# Fitting a three-helix minibinder to a DUF1667 protein

The surface this binder covers combines strands, loops and helices, with hydrophobic side chains lying among polar and charged ones. It belongs to a DUF1667 domain-containing protein from Eubacteriales.

Target sequence: MSGLNTSLTCILCPMSCVLELTVEDGRVIQLSGNNCKLGPTYAEKEMINPTRTLTTTVEIEGARIARLPVKTQGEIPKSMILECIRDIGRIKVKAPIRRGEVVLENVAGTGINVIATRDLS

Starting binder, 92 residues: GYSPLEELIKNIKEVRDNIYFALDEMIRKGKLSNEEKKLLYILLNAAYEYAEKIEEQIKKSGGKISDREKKILIKKLRKLKKNIKKLKKILA

A model of the two together, with the target as the first chain:
């Protein structure tokens, strides 16, 4: 058996359905167990709202924790999210950092800046 | 402006959206490269850390959020964190 089963609690609605996933080589090749159609149609709902704020972390030196939470200062296209994460992953910042400080300008060529979401020293 | 409850719900939706994006990428036909798996792993780690931050904010909110609302939000966040852990294991 090349696939492994695991389960998730669906979070699309208050029902909290248990979803069963069959995984092969880091891919989800089968999904079942949802009690409603909302789980399989998540991608369809994202097409209505093709942009969003990206929230992630960046490496920081000289602080009490190793990762600084950041967000895009504006919405970026969904299709650019992985490239933005890649760009953010290439930077390292130094403490102290203040909330709202720009840590990366024009992320992935989007024209959108990335800012710190907390003070960290 | 927005109420403290509305802001917390918005932040929880951002955690949820990171999870849904990762799941959608993992379900799509086609191969995830090792780099793409690493990028999704980073996104899921960030979602987990954000969920922990939001949980701390809820616990420190005092009377601005009812005890019933706090309990509901914390329960949702804990479910999100469990899902994140499961998805990270699949990507590892």
């Amino acid at each position: 058996m090349s696939g492994l089963n695991t389960s998730l609690t669906c979070i699309l609605c208050p029902m909290s359905c248990v979803l069963e996933l069959t995984v092969e080589d880091g891919r989800v090749i089968q999904l079942s167990g949802n009690n409603c159609k909302l789980g399989p149609t998540y991608a369809e709902k994202e097409m209505i709202n093709p942009t969003r704020t990206l929230t992630t972390t960046v490496e920081i030196e000289g602080a009490r924790i190793a990762r600084l939470p950041v967000k895009t200062q504006g919405e970026i296209p969904k299709s650019m999210i992985l490239e933005c994460i890649r760009d953010i992953g290439r930077i390292k910042v130094k403490a102290p950092i203040r909330r709202g400080e720009v840590v990366l300008e024009n992320v992935a060529g989007t024209g959108i800046n990335v800012i710190a979401t907390r003070d960290l020293s | 402006g927005y109420s403290p409850l509305e802001e917390l719900i918005k932040n929880i939706k951002e955690v949820r959206d990171n999870i849904y994006f990762a799941l959608d990428e993992m379900i799509r036909k086609g191969k995830l490269s090792n780099e793409e798996k690493k990028l999704l792993y980073i996104l899921l780690n960030a979602a987990y850390e954000y969920a922990e931050k939001i949980e701390e904010q809820i616990k420190k909110s005092g009377g601005k959020i009812s005890d019933r609302e706090k309990k509901i939000l914390i329960k949702k966040l804990r479910k999100l964190k469990k899902n994140i852990k499961k998805l990270k294991k699949i990507l590892a």

Nothing here is measured in a lab: every structure and outcome is computed. Each round makes one or two swaps in the binder and compares the result with the parent sequence, the best design up to that point.

## Round 1: L43Q/N45E

Would L43Q/N45E be a step backward for this binder?

Prediction: Yes, binding worsens greatly.

In helix 2, binder L43 rests against target I85, while binder N45 has no lasting partner. The variant finds no reliable placement on the target. Putting a polar amide beside I85 may be costly, but the two swaps are not separated here.

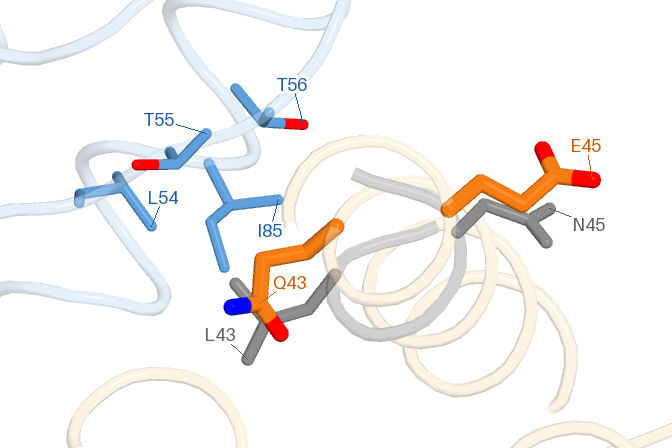
L43Q/N45E near target L54, T55, T56 and I85, with old side chains gray, new ones orange and target residues blue. In every panel, a dashed line is a polar contact in that particular model; the text counts only contacts that most of the models share.

## Round 2: F21K/L80I

Is F21K/L80I better, worse or the same as the parent sequence for binding?

Prediction: Much worse.

Binder F21, in helix 1, nestles against target K78, I81 and L82, and binder L80, in helix 3, meets target I11. The variant's position becomes uncertain. Lysine would replace a hydrophobic ring with a positive charge near target K78, which seems more disruptive than reshaping a leucine.

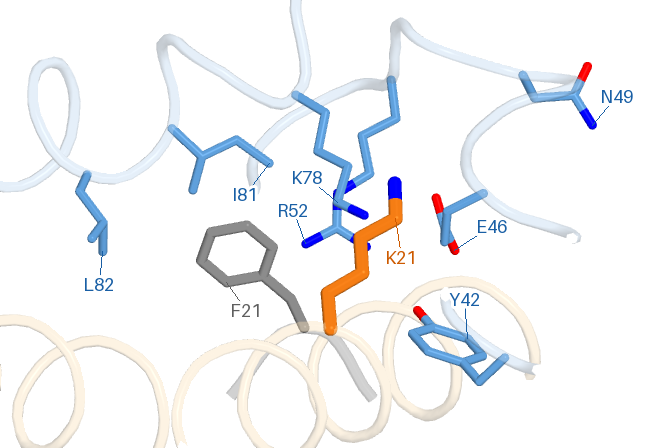
F21K, laid onto the earlier design's pose, near target K78, I81 and L82.

## Round 3: F21Q/L39Y

Is F21Q/L39Y likely to strengthen binding?

Prediction: No, it probably weakens it severely.

Binder L39, in helix 2, lies against target L82, I85 and R86, beside the patch that binder F21 covers. Again no dependable complex emerges. Both polar replacements for F21 fare poorly, suggesting the ring matters, although tyrosine could also crowd the space L39 fills.

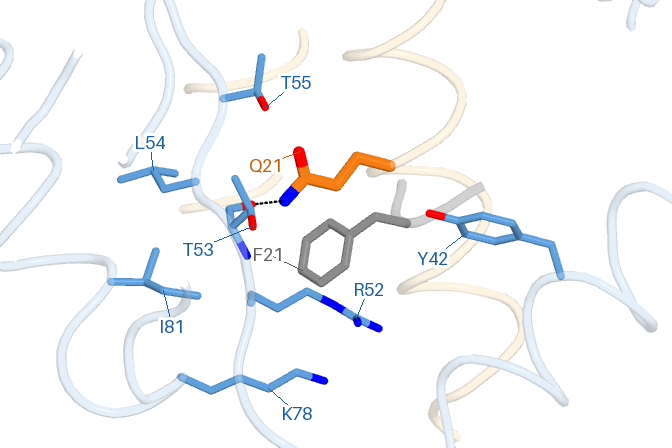
F21Q near target L54, K78 and I81.

## Round 4: L23F

What does L23F do to the strength of the complex?

Prediction: Nothing notable.

Binder L23, in helix 1, touches target L8, and phenylalanine reaches target L21 as well. Elsewhere, binder contacts with target T53, R52 and I11 appear, while others with L12 and V28 fade. The site seems to accommodate a larger hydrophobic group without rewarding it.

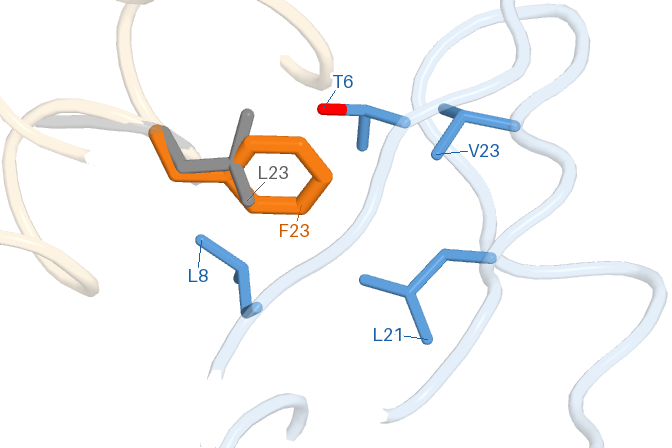
L23F near target L8, L21 and V23, with the old binder laid onto the new pose.

## Round 5: L87I

How does L87I affect binding?

Prediction: Positive.

In helix 3, binder L87 sits against target L8. Isoleucine, which branches closer to the backbone, only grazes it, and binder K86 loses its packing there too. The contacts do not explain the gain. L87I joins the parent sequence.

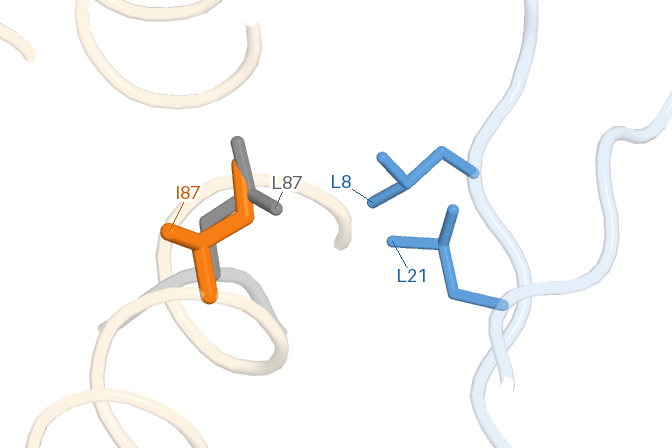
L87I beside target L8 and L21.

## Round 6: I42N

Would I42N set this binder back?

Prediction: Yes, binding worsens sharply.

Binder I42, in helix 2, leans on target I85. With asparagine there, the binder has no convincing placement. Losing this hydrophobic contact plausibly costs more than the rest of this particular sequence can make up.

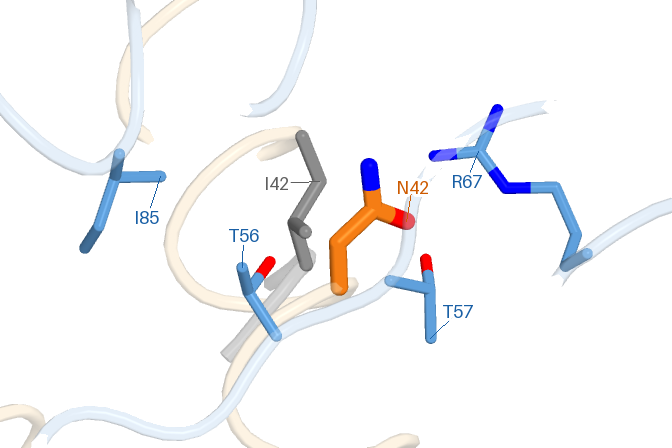
I42N near target T56, T57, R67 and I85.

## Round 7: I42N/Q57D

For binding, is I42N/Q57D better than the parent sequence, worse or the same?

Prediction: Far better.

Binder N42 gives up target I85 and only brushes T56, T57 and R67. Farther along helix 2, binder Q57 has no regular partner, but D57 forms a salt bridge with target R99. Binder E14 trades its hydrogen bond to target T55 for a salt bridge with K71, and binder N18 bonds to the backbone of target T53.

Only Q57D separates this variant from round 6, so it accounts for the reversal, perhaps by helping the binder settle through charge pairing. Both swaps enter the parent sequence.

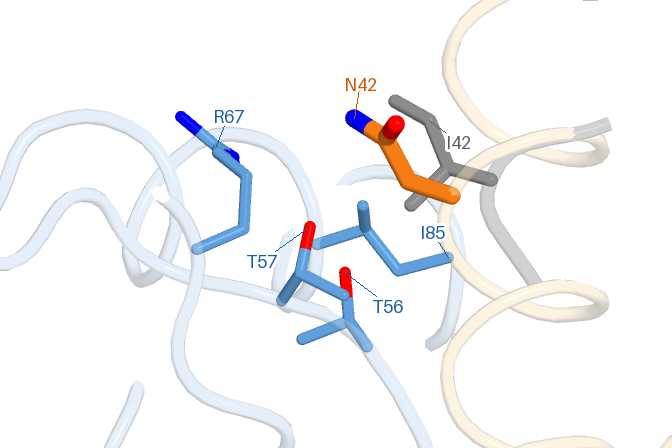
I42N, from the double swap, near target T56, T57, R67 and I85.

## Round 8: M26Y/K76D

Is M26Y/K76D likely to tighten binding?

Prediction: No, it probably loosens it a great deal.

Binder M26, in helix 1, contacts target V28, and tyrosine does not. In helix 3, binder K76 has no stable partner, whereas D76 hydrogen-bonds to target S16. The binder shifts, losing packing on target L8 and L12 and bringing its D17 near the like-charged target E75. The new bond apparently cannot offset that.

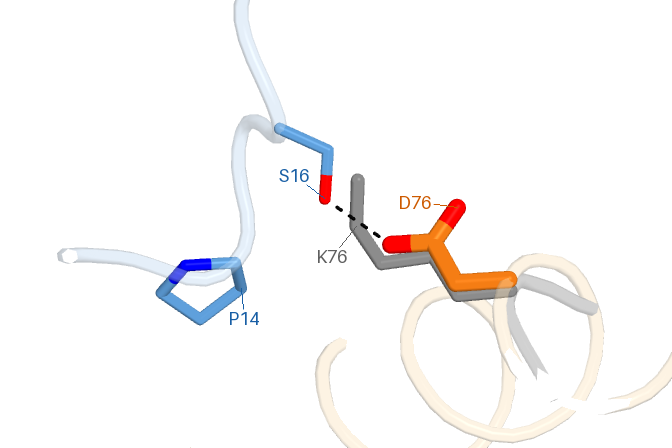
K76D near target P14 and S16, with the old binder laid onto the new pose.

## Round 9: N45E/A46G

What does N45E/A46G do to the complex?

Prediction: Strengthens it.

In helix 2, binder N45 has no lasting contact, but the longer E45 reaches target T57. Binder A46 presses on target T55, T56 and P69, while glycine meets them only lightly. Removing the methyl may ease a tight fit, though neither swap can claim the gain alone. Glutamate's success here also points to L43Q as the likelier problem in round 1. Both swaps join the parent sequence.

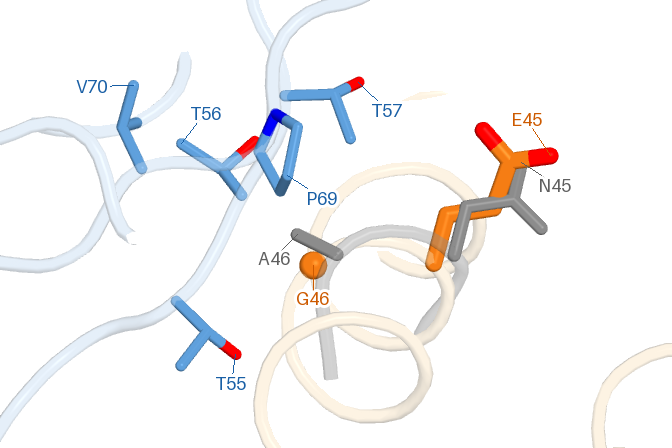
N45E/A46G near target T55, T56, T57 and P69.

## Round 10: R16K/K29E

What is the effect of R16K/K29E on binding?

Prediction: Strongly negative.

Binder R16, in helix 1, lies against target I11 and Y42 and hydrogen-bonds to the latter. Lysine keeps the charge but none of these contacts, and binder E29 loses K29's faint touch on target L82. The binder moves, dropping contacts with target T53, L54 and T55. Arginine's flat, hydrogen-bonding tip may matter more than its charge.

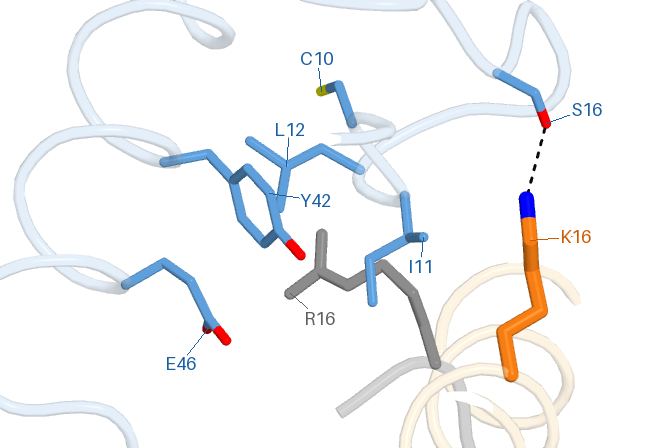
R16K near target I11, L12, Y42 and E46.

## Round 11: E49A/I87L

Would E49A/I87L be a step backward?

Prediction: No, more like standing still.

Binder position 49, in helix 2, touches target P69 as either glutamate or alanine, and position 87 meets target L8 with either side chain. Undoing round 5 carries no visible cost here, so isoleucine's advantage may depend on context, or E49A may offset its loss. The parent sequence keeps E49 and I87.

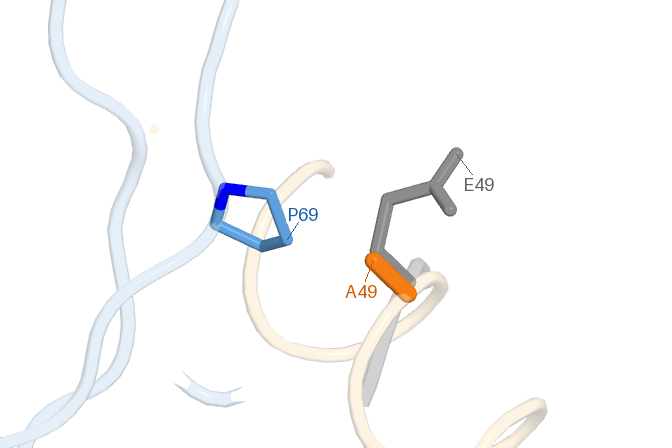
E49A beside target P69.

## Round 12: L23A/D57F

Does L23A/D57F bind better than the parent sequence, worse or the same?

Prediction: About the same.

Binder A23 falls short of target L8, and F57 cannot form the salt bridge to target R99. The binder shifts, gaining contact with target R52 while losing some with S7 and T9. The contacts do not explain this tolerance, but the bridge from round 7 appears dispensable in this background.

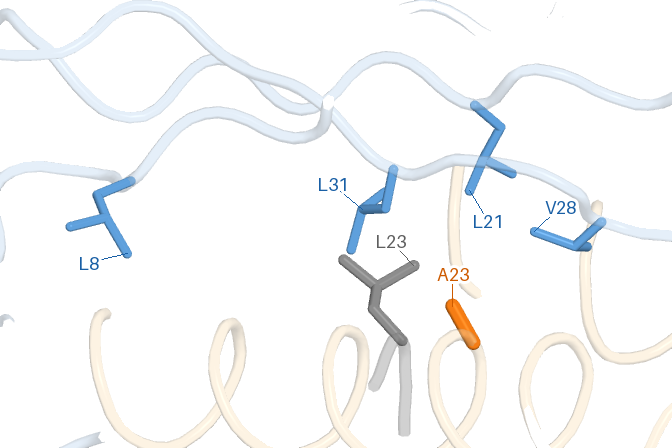
L23A near target L8, L21, V28 and L31.

## Round 13: N42Y/L43S

Is N42Y/L43S likely to strengthen binding?

Prediction: No, it is probably neutral.

Binder Y42 packs against target R67, which N42 hardly reaches. Binder S43 surrenders leucine's contacts with target L54 and I85, but keeps the backbone hydrogen bond to target T55 and adds a bond to that residue's backbone. Binder E45 also pairs with target R67. These gains may balance the lost packing, so position 43 need not always be hydrophobic.

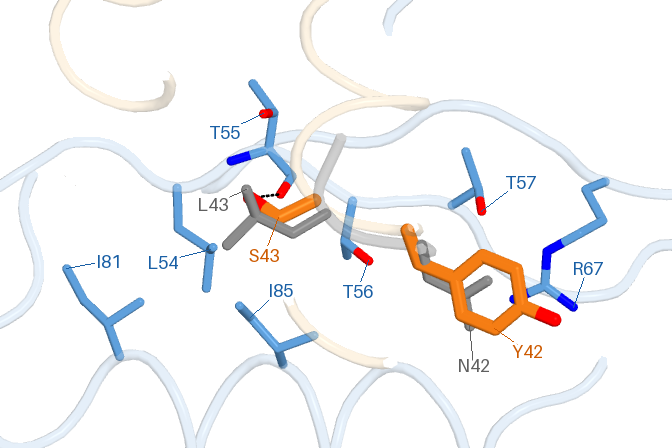
N42Y/L43S near target L54, T55, R67 and I85.

## Round 14: R16H/L80F

What does R16H/L80F do to the strength of the complex?

Prediction: Weakens it greatly.

Binder H16 loses arginine's hold on target I11 and Y42, and binder F80 loses leucine's contact with I11. The binder slides, breaking the salt bridge between its D24 and target K78. As in round 10, replacing R16 accompanies a large loss, though the bulkier F80 could share responsibility.

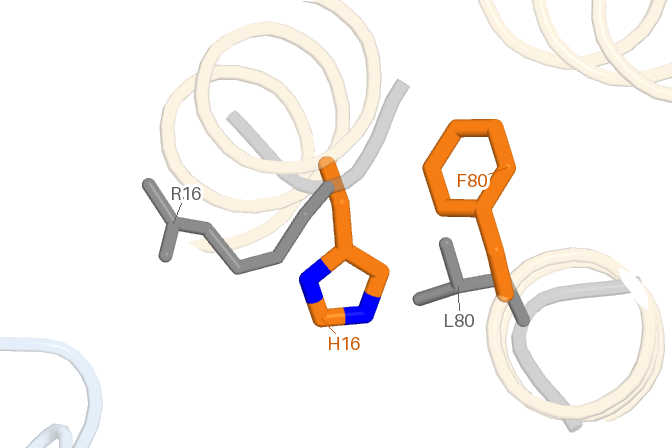
R16H/L80F with the old binder laid onto the new pose and no target residue close enough to draw.

## Round 15: N42Y/D57E

What is the effect of N42Y/D57E on binding?

Prediction: Neutral.

Binder Y42 again meets target R67, as does binder E45 through a salt bridge, and binder E57 preserves the pairing with target R99. Meanwhile binder D24 approaches the like-charged target E46, possibly cancelling any benefit. Either acid seems able to reach R99.

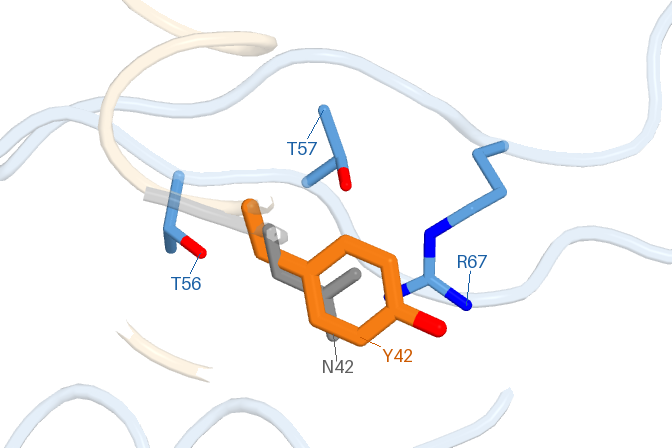
N42Y near target T56, T57 and R67.

## Round 16: M26Y/K76N

Would M26Y/K76N move this binder backward?

Prediction: No, it stays about level.

Binder Y26 again leaves target V28, and N76 gives up the contact that K76 makes with target I11 in this parent sequence. Binder I27 and I90 lose packing on target V28 and V23, respectively. Since tyrosine is tolerated here, aspartate at 76 is the likelier culprit in round 8, although the parent sequences differ.

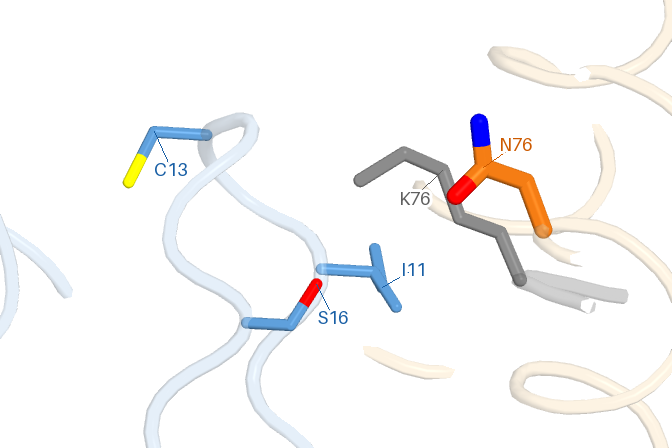
K76N near target I11, C13 and S16.

## Round 17: K53D

Is K53D better, worse or the same as the parent sequence for binding?

Prediction: The same, roughly.

Binder K53, in helix 2, lies against target R99 and R118, both positive like itself. Aspartate hydrogen-bonds to target T117 and forms a salt bridge with R118, as binder E49 now does too. The charges match better without a clear gain, perhaps because water competes for these partners.

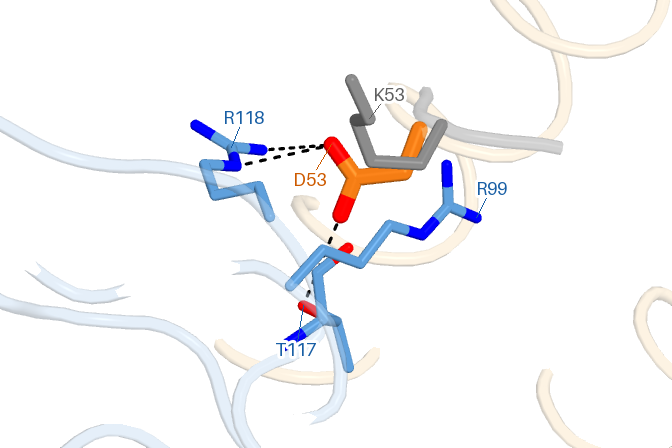
K53D near target R99, T117 and R118.

## What this target wants from a binder

The best design overall comes from round 9 and carries I42N/N45E/A46G/Q57D/L87I. It is predicted to bind far better than the start, with a confidently modelled interface.

Final sequence: GYSPLEELIKNIKEVRDNIYFALDEMIRKGKLSNEEKKLLYNLLEGAYEYAEKIEEDIKKSGGKISDREKKILIKKLRKLKKNIKKIKKILA

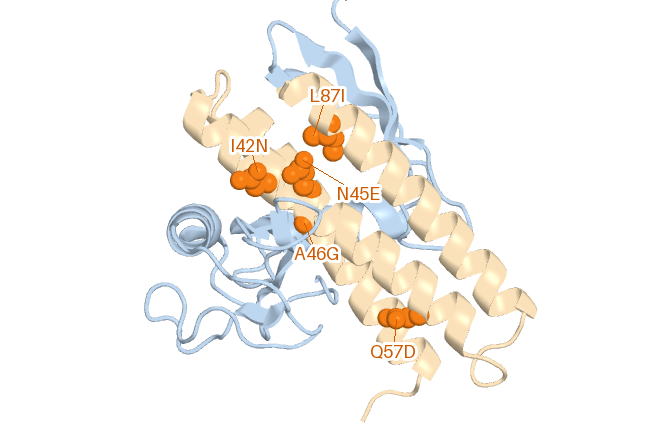
The final complex, with the target pale blue, the binder pale orange and side chains that differ from the start shown as orange spheres.

The predictions favor keeping hydrophobic cover over target I81, L82 and I85, supplied by binder F21, L39 and L43, and arginine at binder 16 against target I11 and Y42. Binder L80 also covers target I11, while binder N18 hydrogen-bonds to target T53 and T55. Most evidence for these positions comes from paired swaps or modelled contacts alone.

Along helix 2, the predictions favor glutamate at binder 45 together with glycine at 46, near target T55 to T57. An acid at binder 57, facing target R99, helps greatly once position 42 is asparagine, though it later proves replaceable. Isoleucine at binder 87, beside target L8, has a context-dependent edge, and binder 23, 26, 49 and 53 tolerate some change.

The predictions argue against polar residues at binder 21, lysine or histidine at 16, glutamine at 43, aspartate at 76, and I42N without a compensating swap. Extra contacts alone, even salt bridges, do not reliably improve predicted binding.